# Designing a minibinder for phosphoribosylglycinamide formyltransferase

The target is a bacterial phosphoribosylglycinamide formyltransferase, an enzyme of purine biosynthesis.

Target sequence: MKIAVLISGTGSNLKALIDAQKNREFKSEIVLVLSNKDAKGLEYAREAGISWAIIKTDEEMLQELESHSVDFIVLAGYLKKISSKILDKYENRIINIHPSLLPKYGGRGFYGLSVHEAVFKNKDRESGVTVHYVNEKVDGGEIILQEKIDISKCNSPVEIRDEVLKIEHSILKKAIAKIEEEI

The site is formed mostly by target loops, around Ser8–Thr10, Asn36–Lys37, Leu79–Lys81 and Gly107–Gly112, with Lys40, Leu113, Ser114 and Glu117 on neighboring helices. The binder has 65 residues and four helices.

Starting binder: QSLYEELGFTFEEMYEIDKIYLKNFDEAMKLFEKRLREKGAKVEFDDDLEDELYMLAHDVEEALQ

Predicted complex (target, then binder):
């Protein structure tokens, strides 16, 4: 597959995917990195010699995706909602990573630290990461992979975030490898 | 550029919204809309405004790291 990775921030998941590609942990190629803003993580694309762009409109996004013959889209800390125009064109070819055990702590209002705040407030003993297909509903698509982590020793939402990050960087490459086997 | 950056939100203004966001998304949206209107923005509740709130919260939380 020819993959586009979409980011809005520091791009730690993008960095993990670039490293996994270099190590041949999956066969697909990252051909494009897109962001809605001048995100720090774009530096990883530049350093790796991967084409990158900052896009503001659906038309700009579609043009970049088409010009690079993108087959598959990976949302890796991308904060903007994917429009119906993009969803229709890339039906069943968009995946997202979410730092909870979906369906728990998914959907409206659950981004970033607010997820881990809810986990901590509810005194859950486990948290985790979910990779899923994207549809019209926020965090509502079919689950591809999910990994648990014991957080019973965490004393703050920030500690939960840090524990979850340990598995977050590894699950996305596994999801890509699984999808490749199903083609 | 984000709407709150264009309108010149201070870190303190954004931090206030983020603190509410962590506990009550709908209340944070109401405050965000109010602050946007106070700065002269024409605002309607829609998915674009929700995305702006997520980006605001991201910026605050990244700055606090």
């Amino acid at each position: 597959m020819k993959i586009a990775v979409l980011i809005s921030g520091t791009g730690s998941n993008l960095k993990a995917l670039i490293d996994a590609q270099k190590n041949r942990e999956f066969k697909s190629e990252i051909v494009l990195v897109l962001s809605n803003k001048d995100a720090k993580g774009l530096e990883y694309a530049r350093e790796a010699g991967i084409s990158w762009a900052i896009i503001k409109t659906d038309e700009e996004m579609l043009q970049e995706l088409e010009s690079h013959s993108v087959d598959f889209i990976v949302l890796a800390g991308y904060l903007k909602k994917i429009s119906s125009k993009i969803l229709d064109k890339y039906e069943n070819r968009i995946i997202n990573i979410h730092p909870s055990l979906l369906p728990k702590y998914g959907g409206r209002g659950f981004y970033g630290l607010s997820v881990h705040e809810a986990v901590f407030k509810n005194k859950d003993r486990e948290s985790g990461v979910t990779v899923h297909y994207v549809n019209e509903k926020v965090d509502g698509g079919e689950i591809i992979l999910q990994e648990k982590i014991d957080i019973s020793k965490c004393n703050s939402p920030v500690e939960i975030r840090d524990e979850v990050l340990k598995i977050e960087h590894s699950i996305l490459k596994k999801a890509i490898a699984k999808i490749e086997e199903e083609i | 550029q984000s709407l709150y950056e264009e309108l010149g939100f201070t870190f303190e203004e954004m931090y206030e919204i983020d603190k509410i966001y962590l506990k009550n998304f709908d209340e944070a949206m109401k405050l965000f809309e109010k602050r946007l209107r106070e700065k002269g923005a024409k605002v309607e509740f829609d998915d674009d405004l929700e995305d702006e709130l997520y980006m605001l919260a991201h910026d605050v939380e990244e700055a606090l790291q």

All structures and binding outcomes here are computed predictions, not measurements. Every substitution is made in the binder, and each trial builds on the best design so far.

## The binder near target Leu79

Trial 1. Is F11Y/H58E predicted to let the binder engage the target more strongly?

Result: No, far less strongly in the prediction, so the starting design stays. Binder His58, on the fourth helix, packs against target Leu79 and Tyr111 and hydrogen-bonds to Tyr111. Binder Phe11, on the second helix, has no steady target contact. The variant cannot be placed with confidence. Trading a ring for a negative charge beside these largely nonpolar side chains may be costly, but the two substitutions cannot be judged separately.

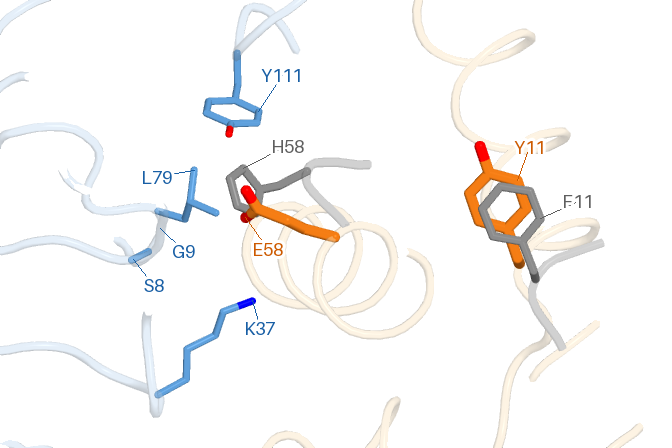
H58E/F11Y laid onto the earlier pose near target Leu79 and Tyr111, with old side chains gray, new ones orange and target residues blue. Here and below, any dashes link polar atoms that lie close in one sampled model; the discussion ignores those that don't recur across predictions.

Trial 2. Is predicted binding lost with M55Q?

Result: No, predicted binding is gained, and M55Q is carried forward. Binder Met55, on the fourth helix, only packs against target Leu79. Gln55 keeps that contact, also packs against Lys37, and hydrogen-bonds to Asn36 and the backbone of Ser8. Binder Glu5 also gains a salt bridge to target Lys37. Glutamine has about the reach of methionine but ends in an amide, which probably suits this partly polar patch better.

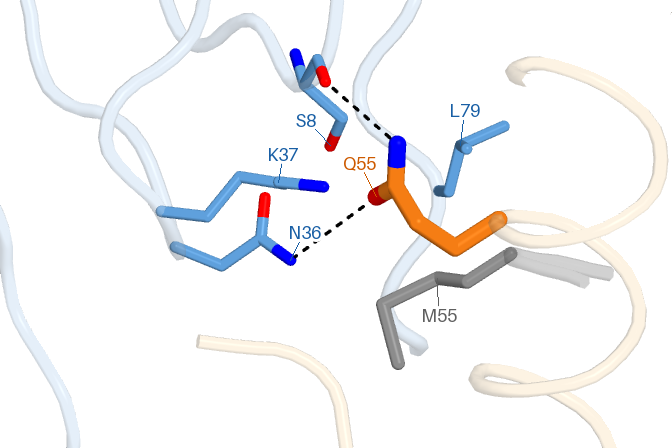
M55Q beside target Ser8, Asn36, Lys37 and Leu79.

## The binder's first helix and the target's Lys80 loop

Trial 3. After L7A, does predicted binding go down?

Result: Yes, predicted binding falls steeply, and the M55Q design stays. Binder Leu7, on the first helix, has no steady target contact, yet the alanine variant finds no reliable pose. Interface contacts do not explain this. The larger leucine may help hold the binder's own helices together.

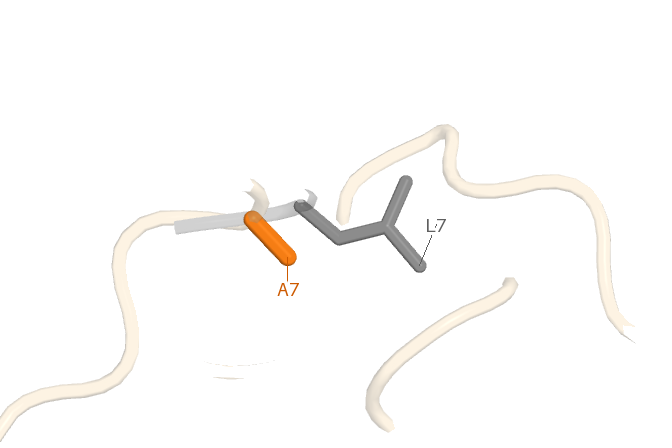
L7A, with no target residue close enough to be drawn.

Trial 4. Say we engineer D51E into the binder. Is the prediction a gain, a loss or no real change?

Result: A large predicted loss, so D51E is not kept here. Binder Asp51, on the fourth helix, packs against target Lys80 and hydrogen-bonds to the backbone of Lys81. Glutamate keeps the negative charge that suits these lysines and adds one methylene group. The variant's placement is uncertain, and the contacts offer no clear reason.

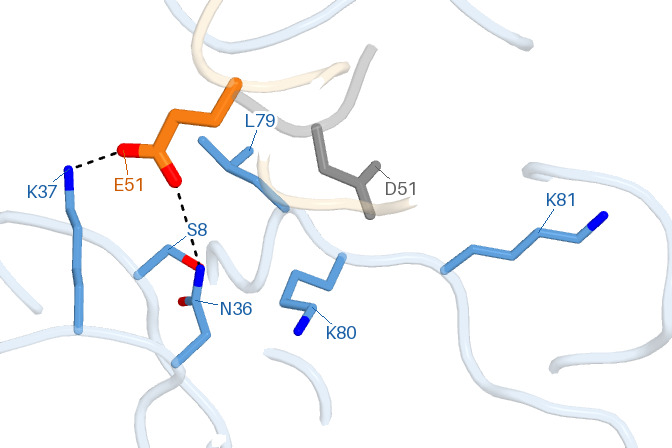
D51E near target Leu79, Lys80 and Lys81.

## Around target Tyr111

Trial 5. Is H58N likely to improve, impair or maintain binding?

Result: It is predicted to impair binding severely, and is dropped. In the best design so far, binder His58 packs against target Gly9, Leu79 and Tyr111 and hydrogen-bonds to Tyr111. With Asn58, no dependable pose emerges. Asparagine can form hydrogen bonds but, like the glutamate tried earlier, has no ring. This suggests that the position needs histidine's flat packing surface as well as its polarity.

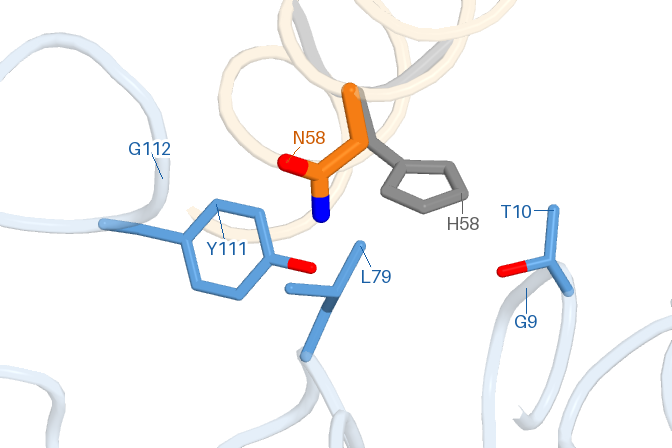
H58N laid onto the earlier pose, near target Gly9, Thr10, Leu79, Tyr111 and Gly112.

Trial 6. Suppose we are considering ordering D26E/H58N. Is it expected to bind better or worse than the best design so far?

Result: Much worse, by prediction, and neither substitution is kept. Binder Asp26, on the third helix, forms a salt bridge with target Arg108. The variant lengthens this acid and removes the His58 ring, and its position on the target is unresolved. H58N is already damaging alone, so this trial says little about Glu26.

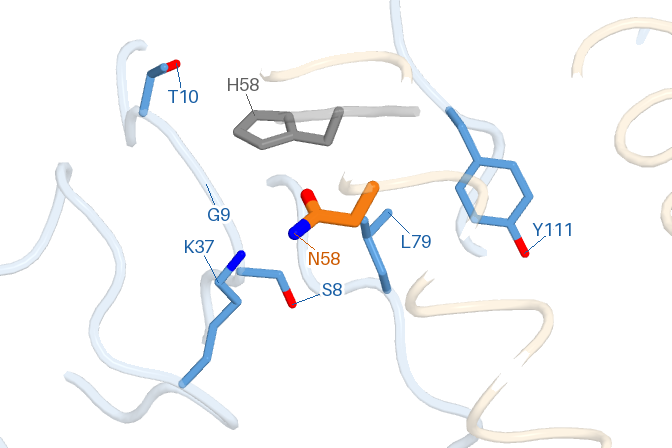
H58N, from the D26E/H58N variant, near target Gly9, Leu79 and Tyr111.

Trial 7. Will S2T/H58N give stronger modelled binding?

Result: No, modelled binding is far weaker, and the M55Q design stays. Binder Ser2, in a loop at the start of the chain, only grazes target Lys37. Threonine adds a methyl group there, but the variant has no trustworthy pose. Losing the His58 ring beside target Tyr111 could account for the whole decline.

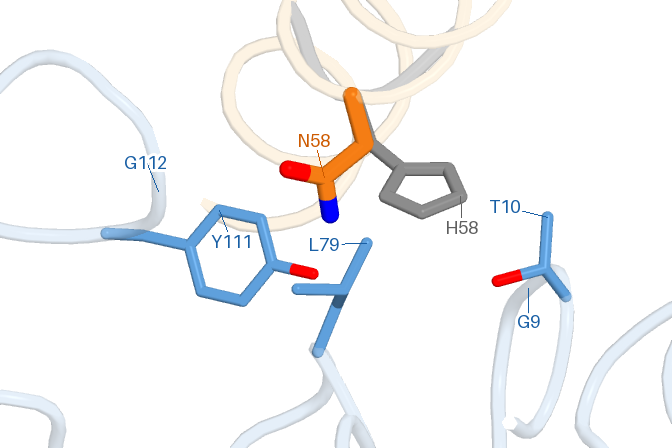
H58N, from the S2T/H58N variant laid onto the earlier pose, near target Gly9, Leu79 and Tyr111.

## The target's Arg108 loop and Leu113 helix

Trial 8. Does D26E/F45L cost the binder predicted affinity?

Result: Yes, predicted affinity declines sharply, and both substitutions are dropped. Binder Asp26 pairs with target Arg108, while binder Phe45 sits in a loop without steady target contact. The variant cannot be positioned reliably. The longer acid might disturb the salt bridge, or the smaller leucine might loosen the binder's fold. This pair cannot tell us which.

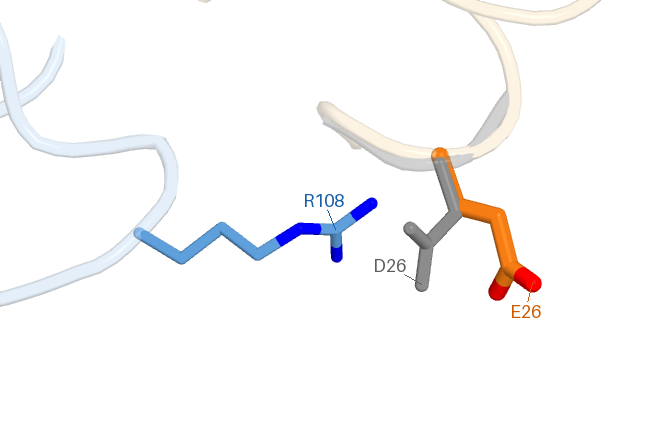
D26E, from the D26E/F45L variant laid onto the earlier pose, beside target Arg108.

Trial 9. With L22T/E62Q in place, does computed binding go down?

Result: Yes, computed binding drops a long way, and the pair is discarded. Binder Leu22, on the second helix, packs against target Leu113, Ser114 and Glu117. Binder Glu62, on the fourth, packs against target Thr10 and Lys40. No convincing pose is found for the variant. Threonine offers less nonpolar surface, and glutamine removes a negative charge near a lysine, so either could contribute.

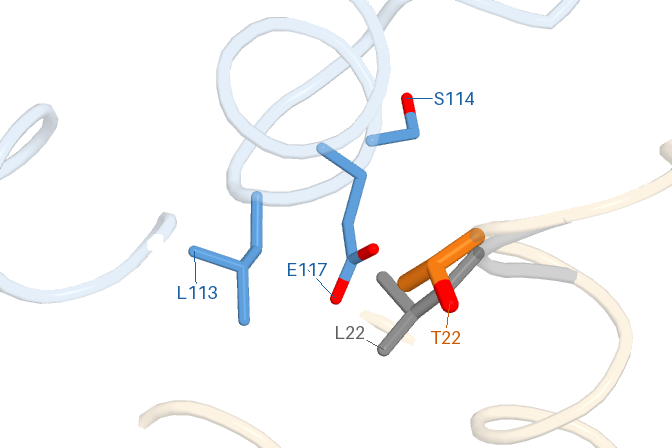
L22T, from the L22T/E62Q variant laid onto the earlier pose, near target Leu113, Ser114 and Glu117.

Trial 10. Say we make D26E alone. Should we expect a gain, a loss or no real change?

Result: A large predicted loss, so binder Asp26 stays. Aspartate forms the salt bridge to target Arg108, whereas the glutamate variant has no secure placement. Since the charge is unchanged, the likely issue is geometry: the shorter side chain may hold its carboxylate where the arginine can meet it.

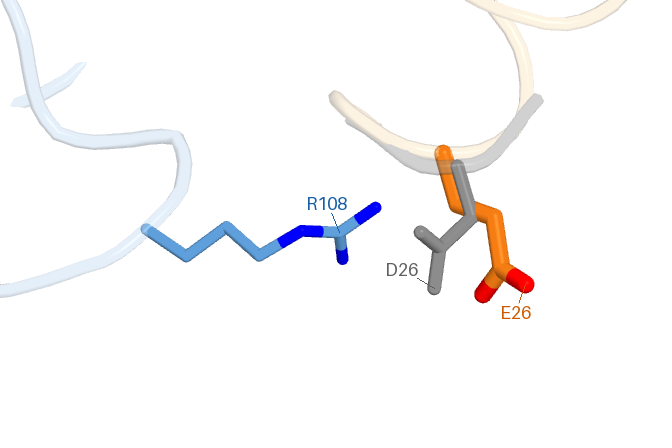
D26E laid onto the earlier pose beside target Arg108.

Trial 11. Would you estimate that E5G/Y54H improves, impairs or maintains binding?

Result: It likely impairs binding, by a wide predicted margin, and is not kept. Binder Glu5, on the first helix, forms a salt bridge with target Lys37. Binder Tyr54, on the fourth, packs against target Leu79, Gly109 and Tyr111 and hydrogen-bonds to the Gly109 backbone. How the variant would sit is unclear. Glycine removes the charge and tends to destabilize helices, while histidine lacks tyrosine's reach, so either may be responsible.

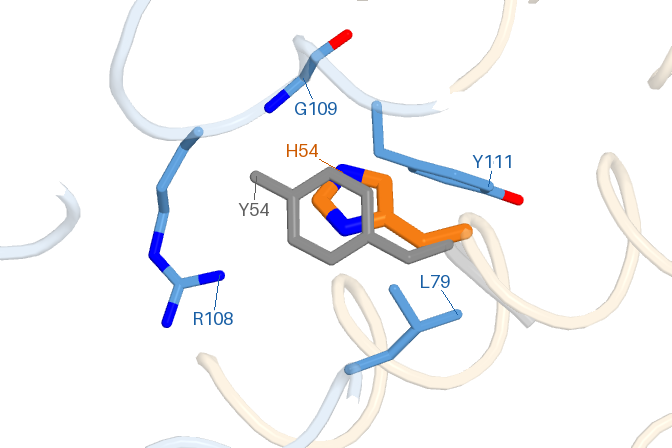
Y54H, from the E5G/Y54H variant, near target Leu79, Arg108, Gly109 and Tyr111.

Trial 12. If we ordered F25D, should we expect better or worse binding than from the best design so far?

Result: Far worse predicted binding, so the M55Q design stays. Binder Phe25, on the third helix, packs against target Arg108 and Gly109. An acid might seem a good partner for arginine, but the Asp25 variant yields no credible pose. The position probably needs a broad face to lie against the loop, especially as binder Asp26 and Glu50 already offer Arg108 negative charge.

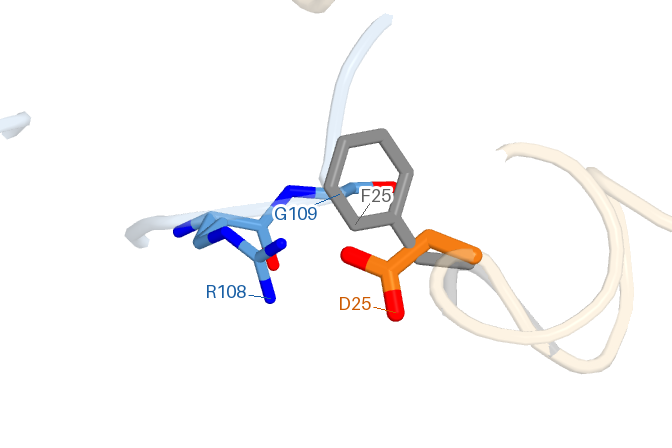
F25D laid onto the earlier pose near target Arg108 and Gly109.

## Across the site, from target Lys80 to Tyr111

Trial 13. Is D18H/D51E predicted to let the binder engage the target more strongly?

Result: Yes, far more strongly in the prediction, and both substitutions are carried forward. Like Asp51, binder Glu51 packs against target Lys80 and hydrogen-bonds to the Lys81 backbone, but it also forms a salt bridge with Lys80. Binder position 18, on the second helix, has no steady target contact as either aspartate or histidine. Some contacts disappear: binder Asp47 no longer packs against target Lys81, Gln55 loses its hydrogen bond to Asn36, and His58 stops packing against Leu79.

D51E alone fares far worse on the same background, so the new salt bridge cannot be the whole explanation. His18 may act indirectly, through the binder's shape or charge. The contacts do not show how, and D18H is never tried alone.

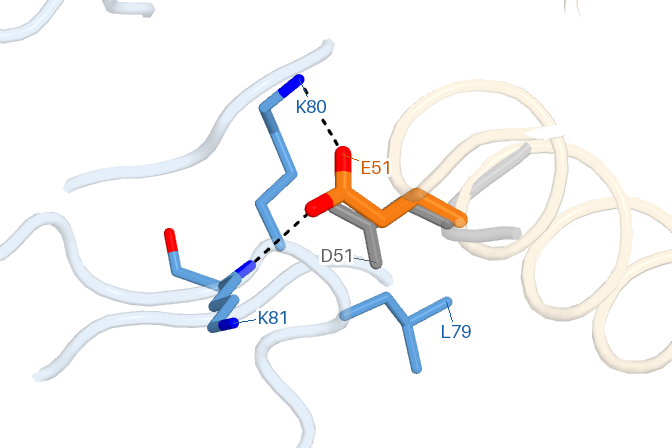
D51E, from the D18H/D51E variant, beside target Leu79, Lys80 and Lys81.

Trial 14. Is predicted binding lost when D26E is added to this design?

Result: Yes, predicted binding declines heavily, and D26E is dropped. Binder Asp26 still forms its salt bridge with target Arg108, and the glutamate variant again lacks a dependable pose. The same result on a second background supports the inference that length matters here.

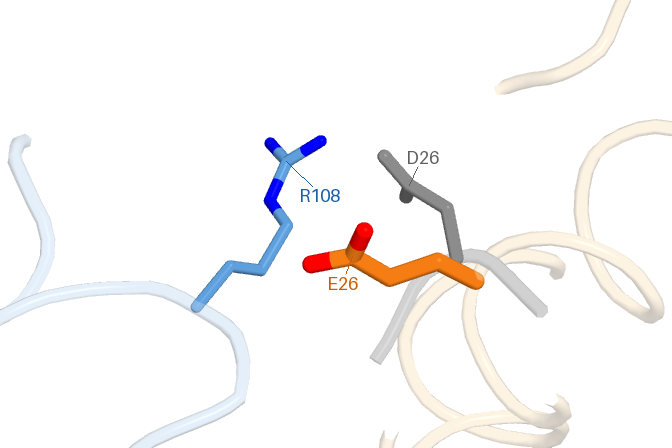
D26E beside target Arg108.

Trial 15. After D26E/H58N on the best design so far, does predicted binding go down?

Result: Yes, predicted binding goes down greatly, and neither substitution is kept. Binder Asp26 pairs with target Arg108, while binder His58 packs against target Gly9 and Tyr111 and hydrogen-bonds to Tyr111. The variant's binding position remains uncertain. Each substitution has been unfavorable alone, so both plausibly contribute.

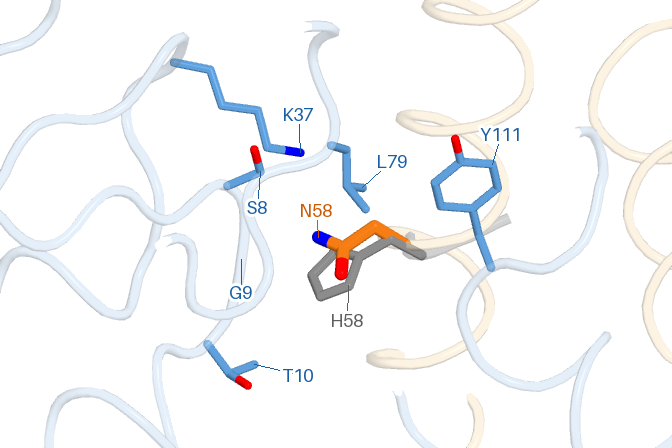
H58N, from the D26E/H58N variant, near target Gly9, Leu79 and Tyr111.

## The whole interface

The best design overall comes from trial 13 and carries D18H/D51E/M55Q. It is predicted to bind far better than the starting design, and its interface is modelled with confidence.

Final binder: QSLYEELGFTFEEMYEIHKIYLKNFDEAMKLFEKRLREKGAKVEFDDDLEEELYQLAHDVEEALQ

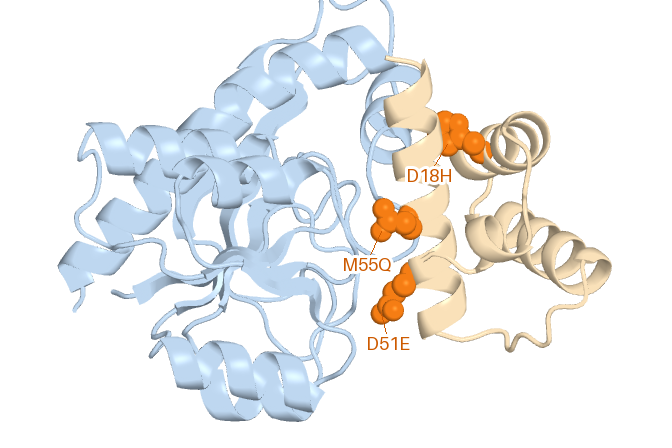
The final complex, with the target pale blue, the binder pale orange and side chains that differ from the start shown as orange spheres.

The predictions favor a binder that covers the target's Arg108–Tyr111 loop with rings. Binder Phe25 lies against Arg108 and Gly109, Tyr54 packs and hydrogen-bonds at Gly109, and His58 does both at Tyr111. Binder Tyr21, never varied, hydrogen-bonds to target Ser114 and the backbone of Gly109 and Tyr111. Next to this loop, binder Leu22 and Glu61 pack against target Leu113.

The target's positive charges are met by binder acids: Asp26 and Glu50 at Arg108, Asp47 at Lys81, Glu51 at Lys80 and Glu62 at Lys40. The predictions favor the short aspartate at position 26, and favor glutamate at 51 only alongside His18. At position 55 they prefer glutamine, which can both pack against target Leu79 and hydrogen-bond to the Ser8 backbone.

The predictions argue against lengthening Asp26, replacing the Phe25 ring with an acid or the His58 ring with a small amide, and shrinking Leu7, even though it has no steady target contact. Substitutions at binder Leu22, Tyr54 and Glu62 fare poorly too, but appear only in pairs, so their individual importance is less certain.